Biochemist: This site on the GYD domain-containing protein from a Chloroflexota bacterium mixes greasy strand side chains with polar backbone groups, beside a helix. How can a binder cover the first while satisfying the second?

The target: MPKYVVLVNFTDQGIREQQDTSGRAARTKEREARMKELGVTQEAIYLTMGPYDRVVVWDAPSDEAMATFSLWLGRQGGIRTLTMPAFTGAEAASIQA

The starting 80-residue minibinder: SFSVEEIYRLFRSMVESPIPQFPIVIDAPRGVTVILVRNGDRYLLIGAAEGSPVASVVEISEDLTLEELRDFIDYVARNR

This is the structural model for those sequences.
């Protein structure tokens, strides 16, 4: 399944939302439902310091599914993303052989 | 998983490639996941230990050395 690395920054709205425990739970449930609809699964999510707030690795069945999910994420208003189709180490090594 | 030396060689080959393939998600030693990202004319070296919700992010240049990569992975593995 295609893999995507997503660099995430919170908007001002997103930062405020992180401290709202019940609102955060509801938004997580909505996101998980949308992921299920699109066949997107979260392989990993990391908190980061520096130029980005999170790094996320998602698996999606296609660029279209991932793009649809990314637009949905953006419309919620809490984050901005940079989404990149990614390679595994094995795939990258094979291409360079 | 990839050895540190193999990750370094892969990074070198991508930096030198006319068609570099980034980002790359790599299983590194000691349960560390390494993600290599190109950021304009600079690169990001991202590392997270298995089970950790936190990753370390360092901006690096194409002149990254094997020892710097090894030290980074060792740091990530120790600071779970």

Structural biologist: Every structure and outcome here is computed, and none is measured.

Biochemist: Binder Pro23, in the first strand, rests on target Val5, Met84 and Ala86, with a backbone hydrogen bond to Phe87. Does Pro23→Tyr improve binding over the start?

Structural biologist: No, predicted binding declines sharply. No reliable pose emerges, probably because tyrosine is too bulky for that snug spot.

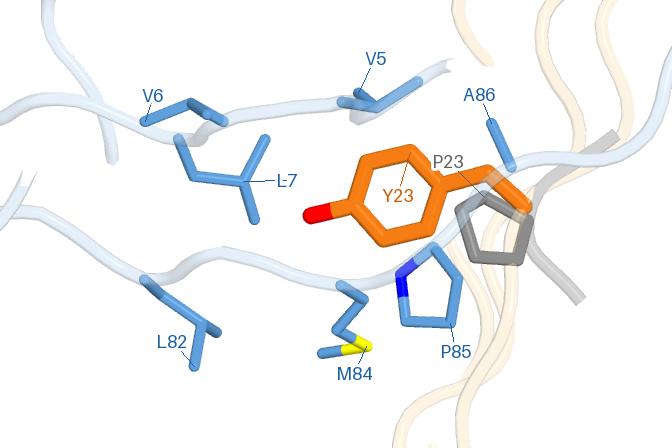
Pro23→Tyr near target Val5, Met84 and Ala86, with the old side chain gray, the new one orange and target residues blue. In every panel, a dashed line is a polar contact in that particular model; the description keeps to bonds found in a majority of the models.

Biochemist: Binder Val25, in the same strand, touches target Lys3 and pairs its backbone with Phe87 and Gly89. Does Val25→Met compromise recognition?

Structural biologist: Yes, modelled recognition suffers, and the binder's placement becomes uncertain. Methionine lacks valine's β-branching, which may steady the pairing strand.

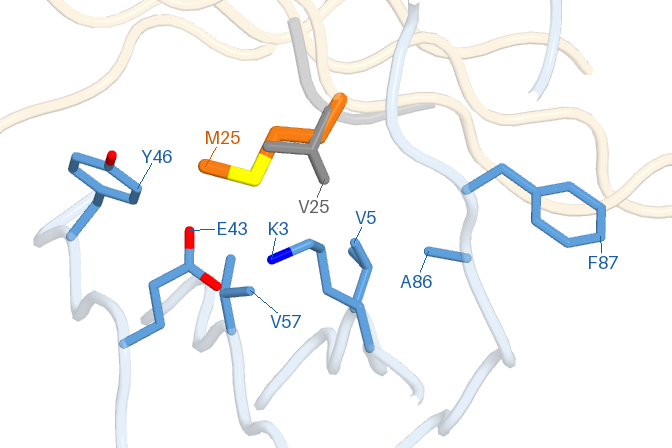
Val25→Met near target Lys3, Val5 and Phe87.

Biochemist: Binder Ile24 meets target Ala92, and binder Ile35, in the second strand, meets target Val5. Is Ile24→Val with Ile35→Val better, worse or a tie?

Structural biologist: Far worse in the prediction, with no convincing complex. Removing a methyl group from each may loosen packing, but I cannot separate their effects.

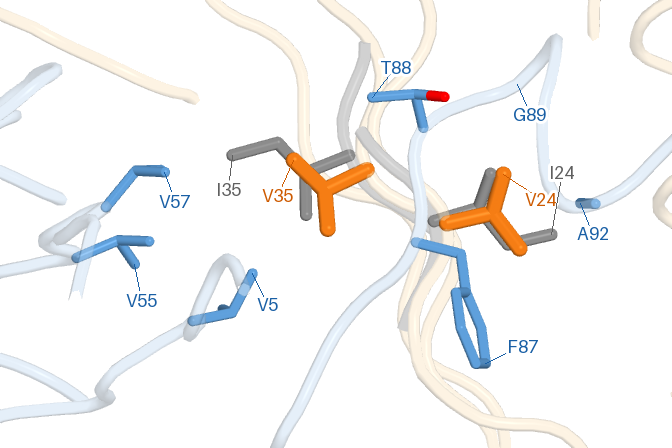
Ile24→Val and Ile35→Val near target Ala92 and Val5.

Biochemist: Binder Ile26, in the first strand, only grazes target Gly89. Does Ile26→His weaken binding?

Structural biologist: Yes, predicted binding drops greatly, and no dependable pose remains. So faint a contact doesn't explain that; perhaps isoleucine supports the binder's own fold.

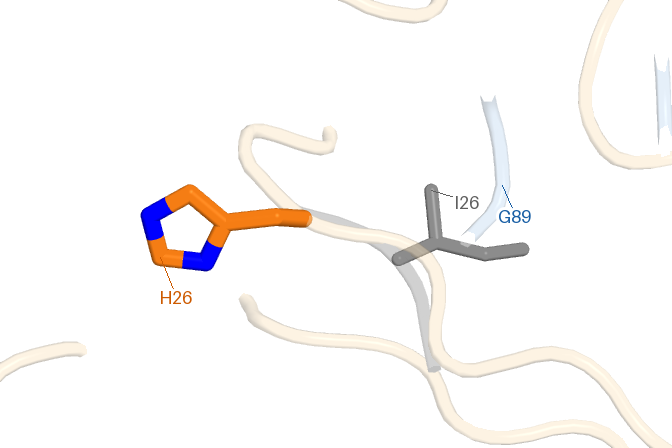
Ile26→His beside target Gly89.

Biochemist: Binder loop residue Ala55 lies against target Tyr46 and shares a backbone hydrogen bond with Leu47. Is Ala55→Leu favourable or unfavourable?

Structural biologist: Strongly unfavourable, as computed. The binder cannot be placed confidently, suggesting that leucine crowds this close backbone approach.

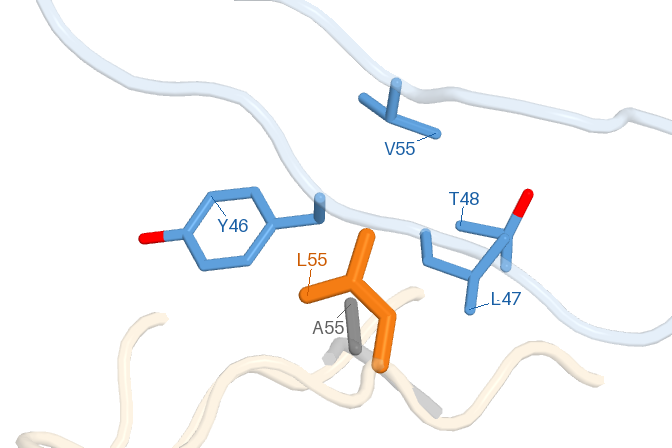
Ala55→Leu near target Tyr46 and Leu47.

Biochemist: Binder Gln21, in the first strand, touches target Phe87 and Ile95, while binder loop residue Pro53 bonds to target Leu47's backbone. Does Gln21→Arg with Pro53→Asp improve on the start?

Structural biologist: Yes, predicted binding improves greatly, making this the best design so far. Both positions keep the same partners, so contacts don't explain the gain, and neither substitution earns sole credit.

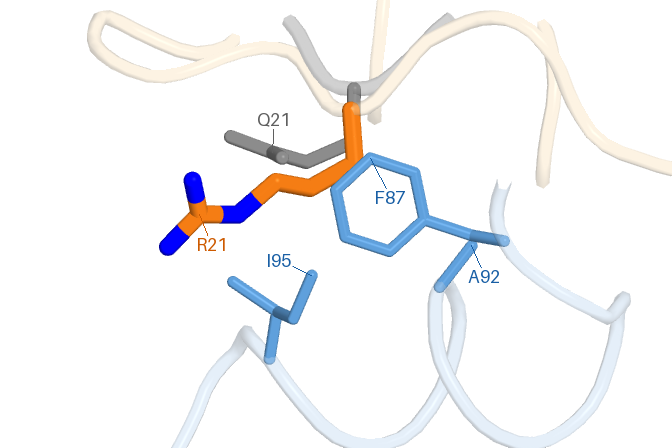
Gln21→Arg near target Phe87 and Ile95.

Biochemist: In that design, binder Leu10, in the first helix, covers target Gly89, Ala92 and Ala93, and binder Arg21 touches target Phe87 and Ile95. Does Leu10→Met with Arg21→Glu compromise recognition?

Structural biologist: Yes, severely, in the model. Met10 keeps only Gly89 and Glu21 has no stable contact, although binder Phe22 gains target Pro85 and Phe87. Reduced coverage of the target helix may be the cost.

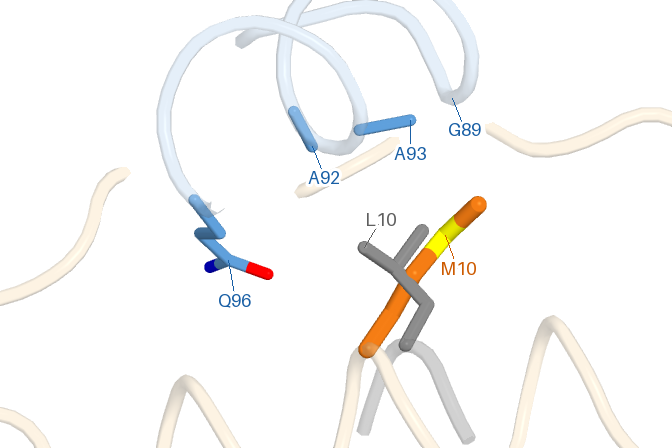
Leu10→Met near target Gly89, Ala92 and Ala93.

Biochemist: Binder Met14 brushes target Ala92, a helical turn from Leu10 and its Gly89, Ala92 and Ala93 contacts. How would you rate Leu10→Met with Met14→Trp?

Structural biologist: Predicted to be far worse. Met10 again keeps only Gly89, Trp14 finds no lasting partner, and binder Phe22 replaces Arg21 against target Phe87. The recurrence suggests leucine fits better, though neither mutant isolates it.

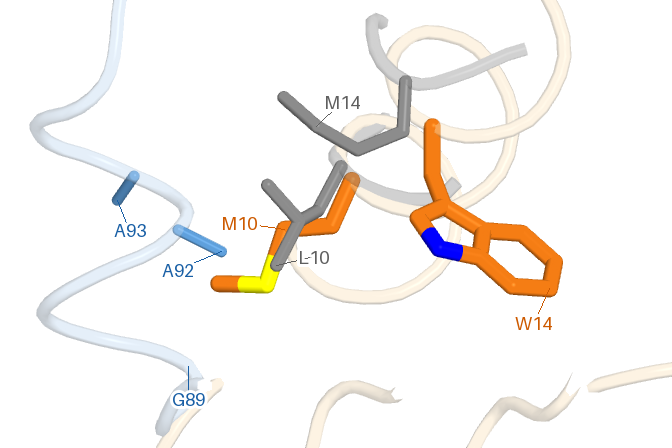
Leu10→Met and Met14→Trp near target Gly89, Ala92 and Ala93.

Biochemist: Binder Pro23 still sits on target Val5, Met84 and Ala86, bonded to Phe87. Does Pro23→Ala weaken binding?

Structural biologist: No, it greatly strengthens predicted binding and is carried forward. Ala23 keeps those contacts and adds a backbone hydrogen bond to target Pro85, probably through the amide hydrogen that proline lacks. Binder Arg21 shifts from target Phe87 to Met84, and binder Phe22 takes up Phe87.

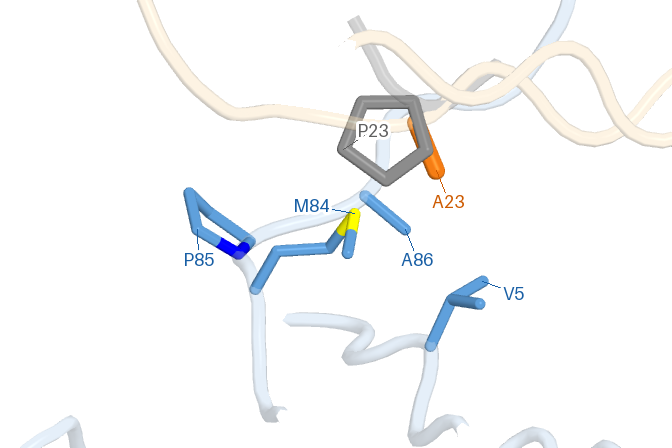
Pro23→Ala near target Val5, Met84, Pro85 and Ala86.

Biochemist: Binder Ser13, in the first helix, touches target Gln96, and binder Val57, in the fourth strand, touches target Thr48. Is Ser13→Gly with Val57→Leu favourable?

Structural biologist: Favourable by prediction, and both join the best design so far. Leu57 adds target Pro51 and Tyr52, Gly13 only skims Gln96, and binder Leu10's backbone hydrogen-bonds to Gln96. Leucine's longer reach plausibly helps, but either substitution could contribute.

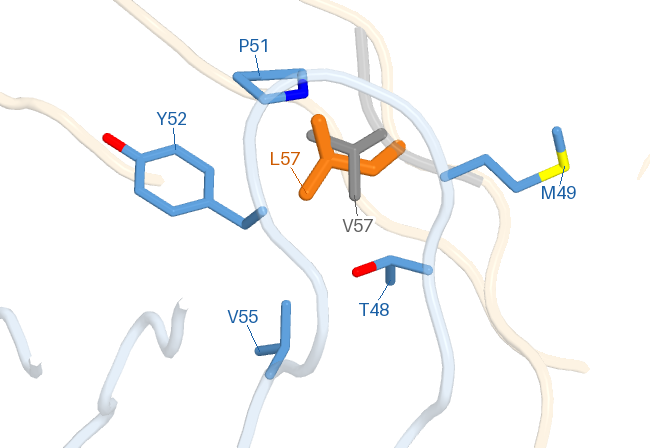
Val57→Leu near target Thr48, Pro51 and Tyr52.

Biochemist: Binder Val25 touches target Lys3 and pairs with Phe87 and Gly89; binder Asp53 pairs with target Leu47. Does Val25→Ile with Asp53→Ala improve on the best design so far?

Structural biologist: No, expected binding is on a par, so neither is kept. The backbone bonds persist. Ile25 trades Lys3 for target Val5, Val57 and Ala86, while binder Ile35 loses Val5. These changes may cancel, and Asp53's charge seems dispensable here.

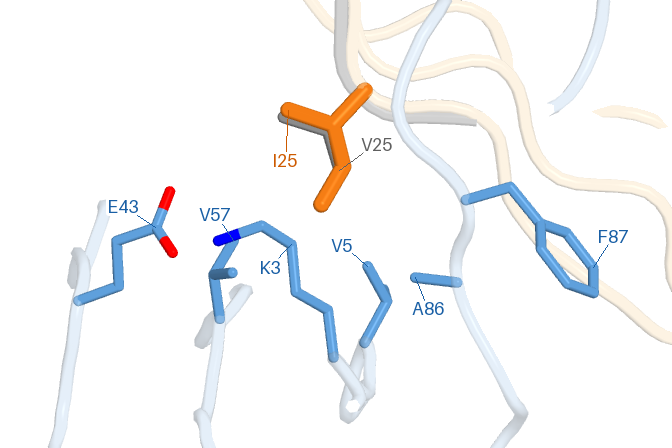
Val25→Ile near target Lys3, Val5, Val57 and Ala86.

Biochemist: Binder loop residue Phe2 lies over target Gly89 and Ala90, and binder Ile46, in the third strand, meets target Val55. Does Phe2→Tyr with Ile46→Arg compromise recognition?

Structural biologist: Yes, computed recognition is much poorer. Tyr2 keeps Gly89 and hydrogen-bonds to Ala90's backbone, while Arg46 moves to target Tyr46. Binder Leu10 and Leu44 lose target Gly89 and Leu7, respectively. A charge in a hydrophobic patch is my suspect, though it isn't isolated.

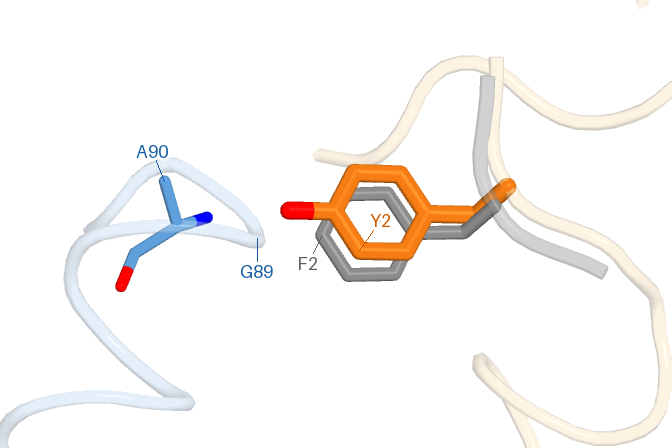
Phe2→Tyr near target Gly89 and Ala90.

Biochemist: Binder Ala23 nestles against target Val5, Met84 and Ala86, bonded to Pro85 and Phe87; binder Ile26 skims target Gly89. Better, worse or a tie for Ala23→Gln with Ile26→Met?

Structural biologist: Far worse, as modelled. Both keep their contacts, and Gln23 adds hydrogen bonds to the Val5 and Met84 backbones. Yet binder Val37 and Leu44 lose target Met84 and Leu7, respectively. Glutamine may wedge the surfaces apart, or losing Ile26 may hurt.

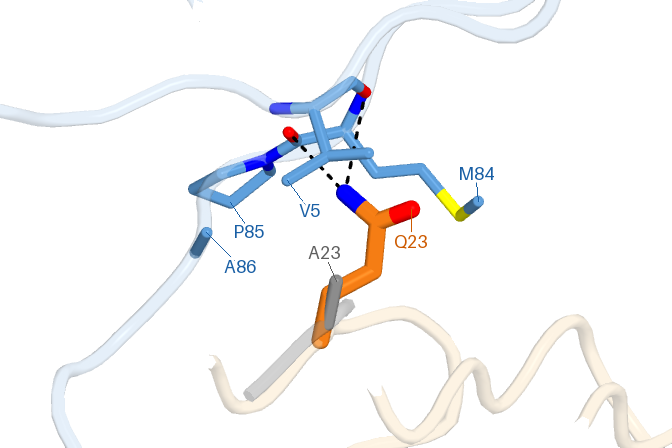
Ala23→Gln near target Val5, Met84 and Ala86.

Biochemist: Binder Leu57 contacts target Thr48, Pro51 and Tyr52. Does Leu57→Phe weaken binding?

Structural biologist: Yes, it is predicted to. The ring keeps those partners, but binder Leu44 loses target Leu7 and Tyr52, suggesting that the extra bulk displaces a neighbour.

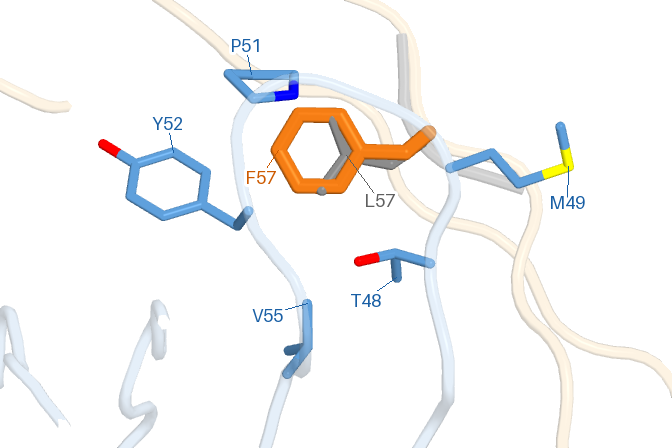
Leu57→Phe near target Thr48, Pro51 and Tyr52.

Biochemist: Binder Arg21 rests on target Met84. Is Arg21→Asn favourable or unfavourable when combined with Leu57→Phe at that same Thr48, Pro51 and Tyr52 patch?

Structural biologist: Unfavourable in the prediction. Asn21 merely brushes target Met84 and Pro85. Phe57 adds target Val55, but binder Leu44 again loses Leu7 and Tyr52, so the ring could account for the decline.

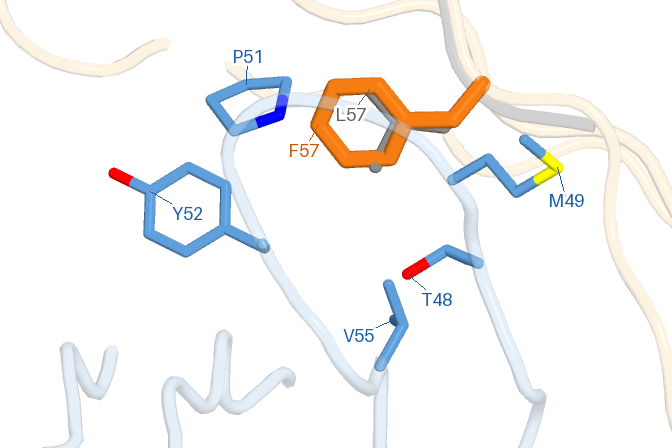
Leu57→Phe near target Pro51, Tyr52 and Val55.

Biochemist: Binder Phe2 covers target Gly89 and Ala90, and binder Thr33, in the second strand, hardly reaches target Tyr46. Does Phe2→Lys with Thr33→Phe improve binding?

Structural biologist: No, expected binding falls steeply, with no trustworthy pose. Losing the flat ring at position 2, crowding position 33, or both could be responsible.

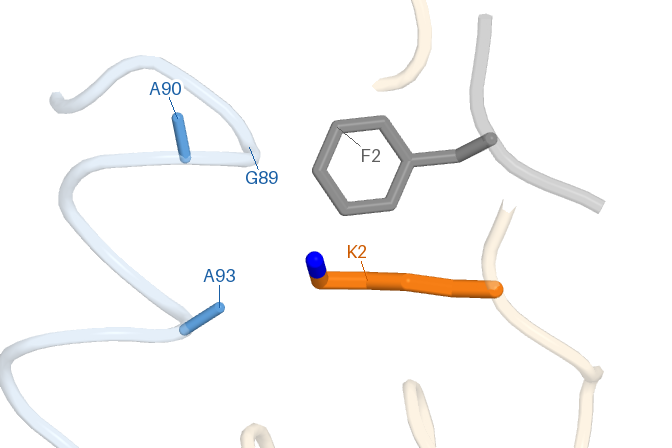
Phe2→Lys, laid onto the earlier design's pose, near target Gly89, Ala90 and Ala93.

Biochemist: Binder Val25 meets target Lys3 and pairs with Phe87 and Gly89; binder loop residue Val54 touches target Leu47. Does Val25→Ile with Val54→Met compromise recognition?

Structural biologist: No, modelled recognition is about the same, and neither is adopted. Ile25 again shifts to target Val5, Val57 and Ala86 with its pairing intact, Met54 keeps Leu47, and binder Arg21 gains target Leu82. Isoleucine's β-branching may explain why it is tolerated.

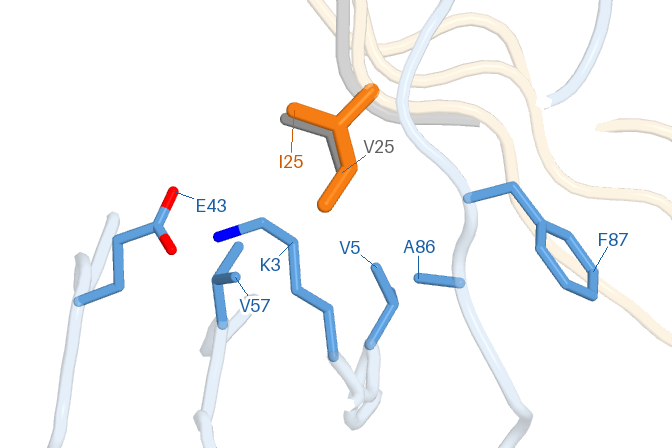
Val25→Ile near target Val5, Val57 and Ala86.

Biochemist: Binder Ala23 fits against target Val5, Met84 and Ala86, and binder Ile24 against target Ala92. What is your verdict on Ala23→Arg with Ile24→Leu?

Structural biologist: Far worse by computation, without a credible complex. Arginine probably overfills the site, as tyrosine seems to, although Leu24 may contribute.

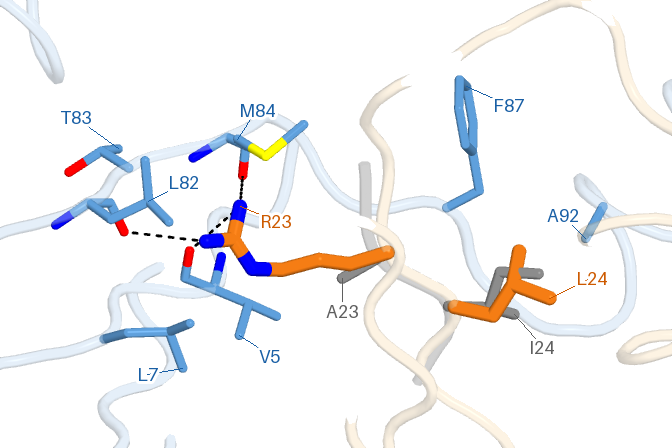
Ala23→Arg and Ile24→Leu near target Val5, Met84 and Ala92.

Biochemist: Binder Arg21 leans on target Met84. Does Arg21→Thr weaken binding?

Structural biologist: No, predicted binding looks unaffected, and arginine stays. Thr21 also contacts Met84, suggesting that a positive charge is unnecessary here.

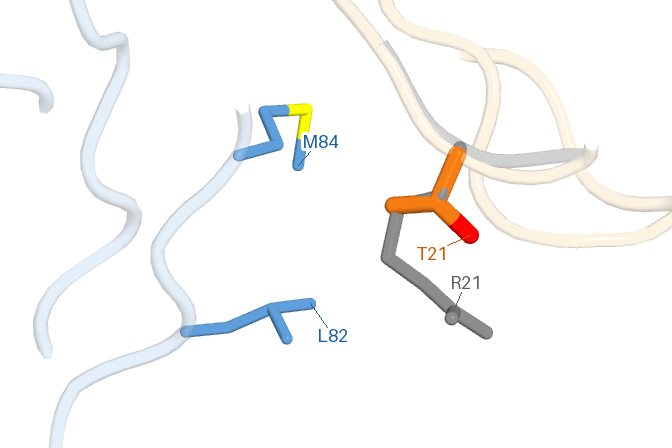
Arg21→Thr near target Leu82 and Met84.

Biochemist: Which design is best overall?

Structural biologist: The one carrying Ser13→Gly, Gln21→Arg, Pro23→Ala, Pro53→Asp and Val57→Leu. It has a confidently modelled interface and is predicted to bind far better than the start.

Its sequence: SFSVEEIYRLFRGMVESPIPRFAIVIDAPRGVTVILVRNGDRYLLIGAAEGSDVASLVEISEDLTLEELRDFIDYVARNR

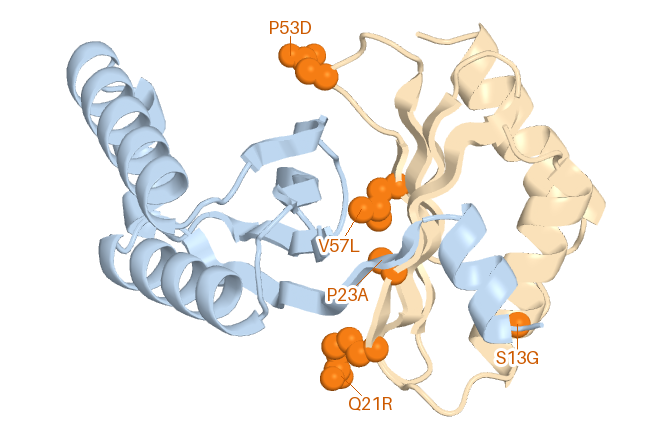
The final complex, with the target pale blue, the binder pale orange and side chains that differ from the start as orange spheres.

Biochemist: So what does this target want from a binder?

Structural biologist: The predictions favour backbone pairing surrounded by closely fitted hydrophobic side chains. Binder positions 23 and 25 pair with target Pro85, Phe87 and Gly89. Position 23 does best with alanine, small and with a free amide hydrogen, and position 25 with valine or isoleucine. Binder positions 53 and 55 pair with target Leu47, where alanine at 55 is preferred to leucine.

Around these, the models favour keeping binder Phe2, Leu10 and Ile24 against the target helix, and binder Ile35, Val37, Leu44 and Ile46 against its sheet, though that evidence comes from contacts and paired substitutions. Leucine at binder position 57 reaches target Pro51 and Tyr52 without displacing its neighbour. Binder positions 21, 53 and 54 allow some variation.

The predictions argue against proline or bulk at binder position 23, methionine at 25, histidine at 26, phenylalanine at 57 and probably charge at 46. An added contact is no guarantee of gain when neighbouring packing is lost.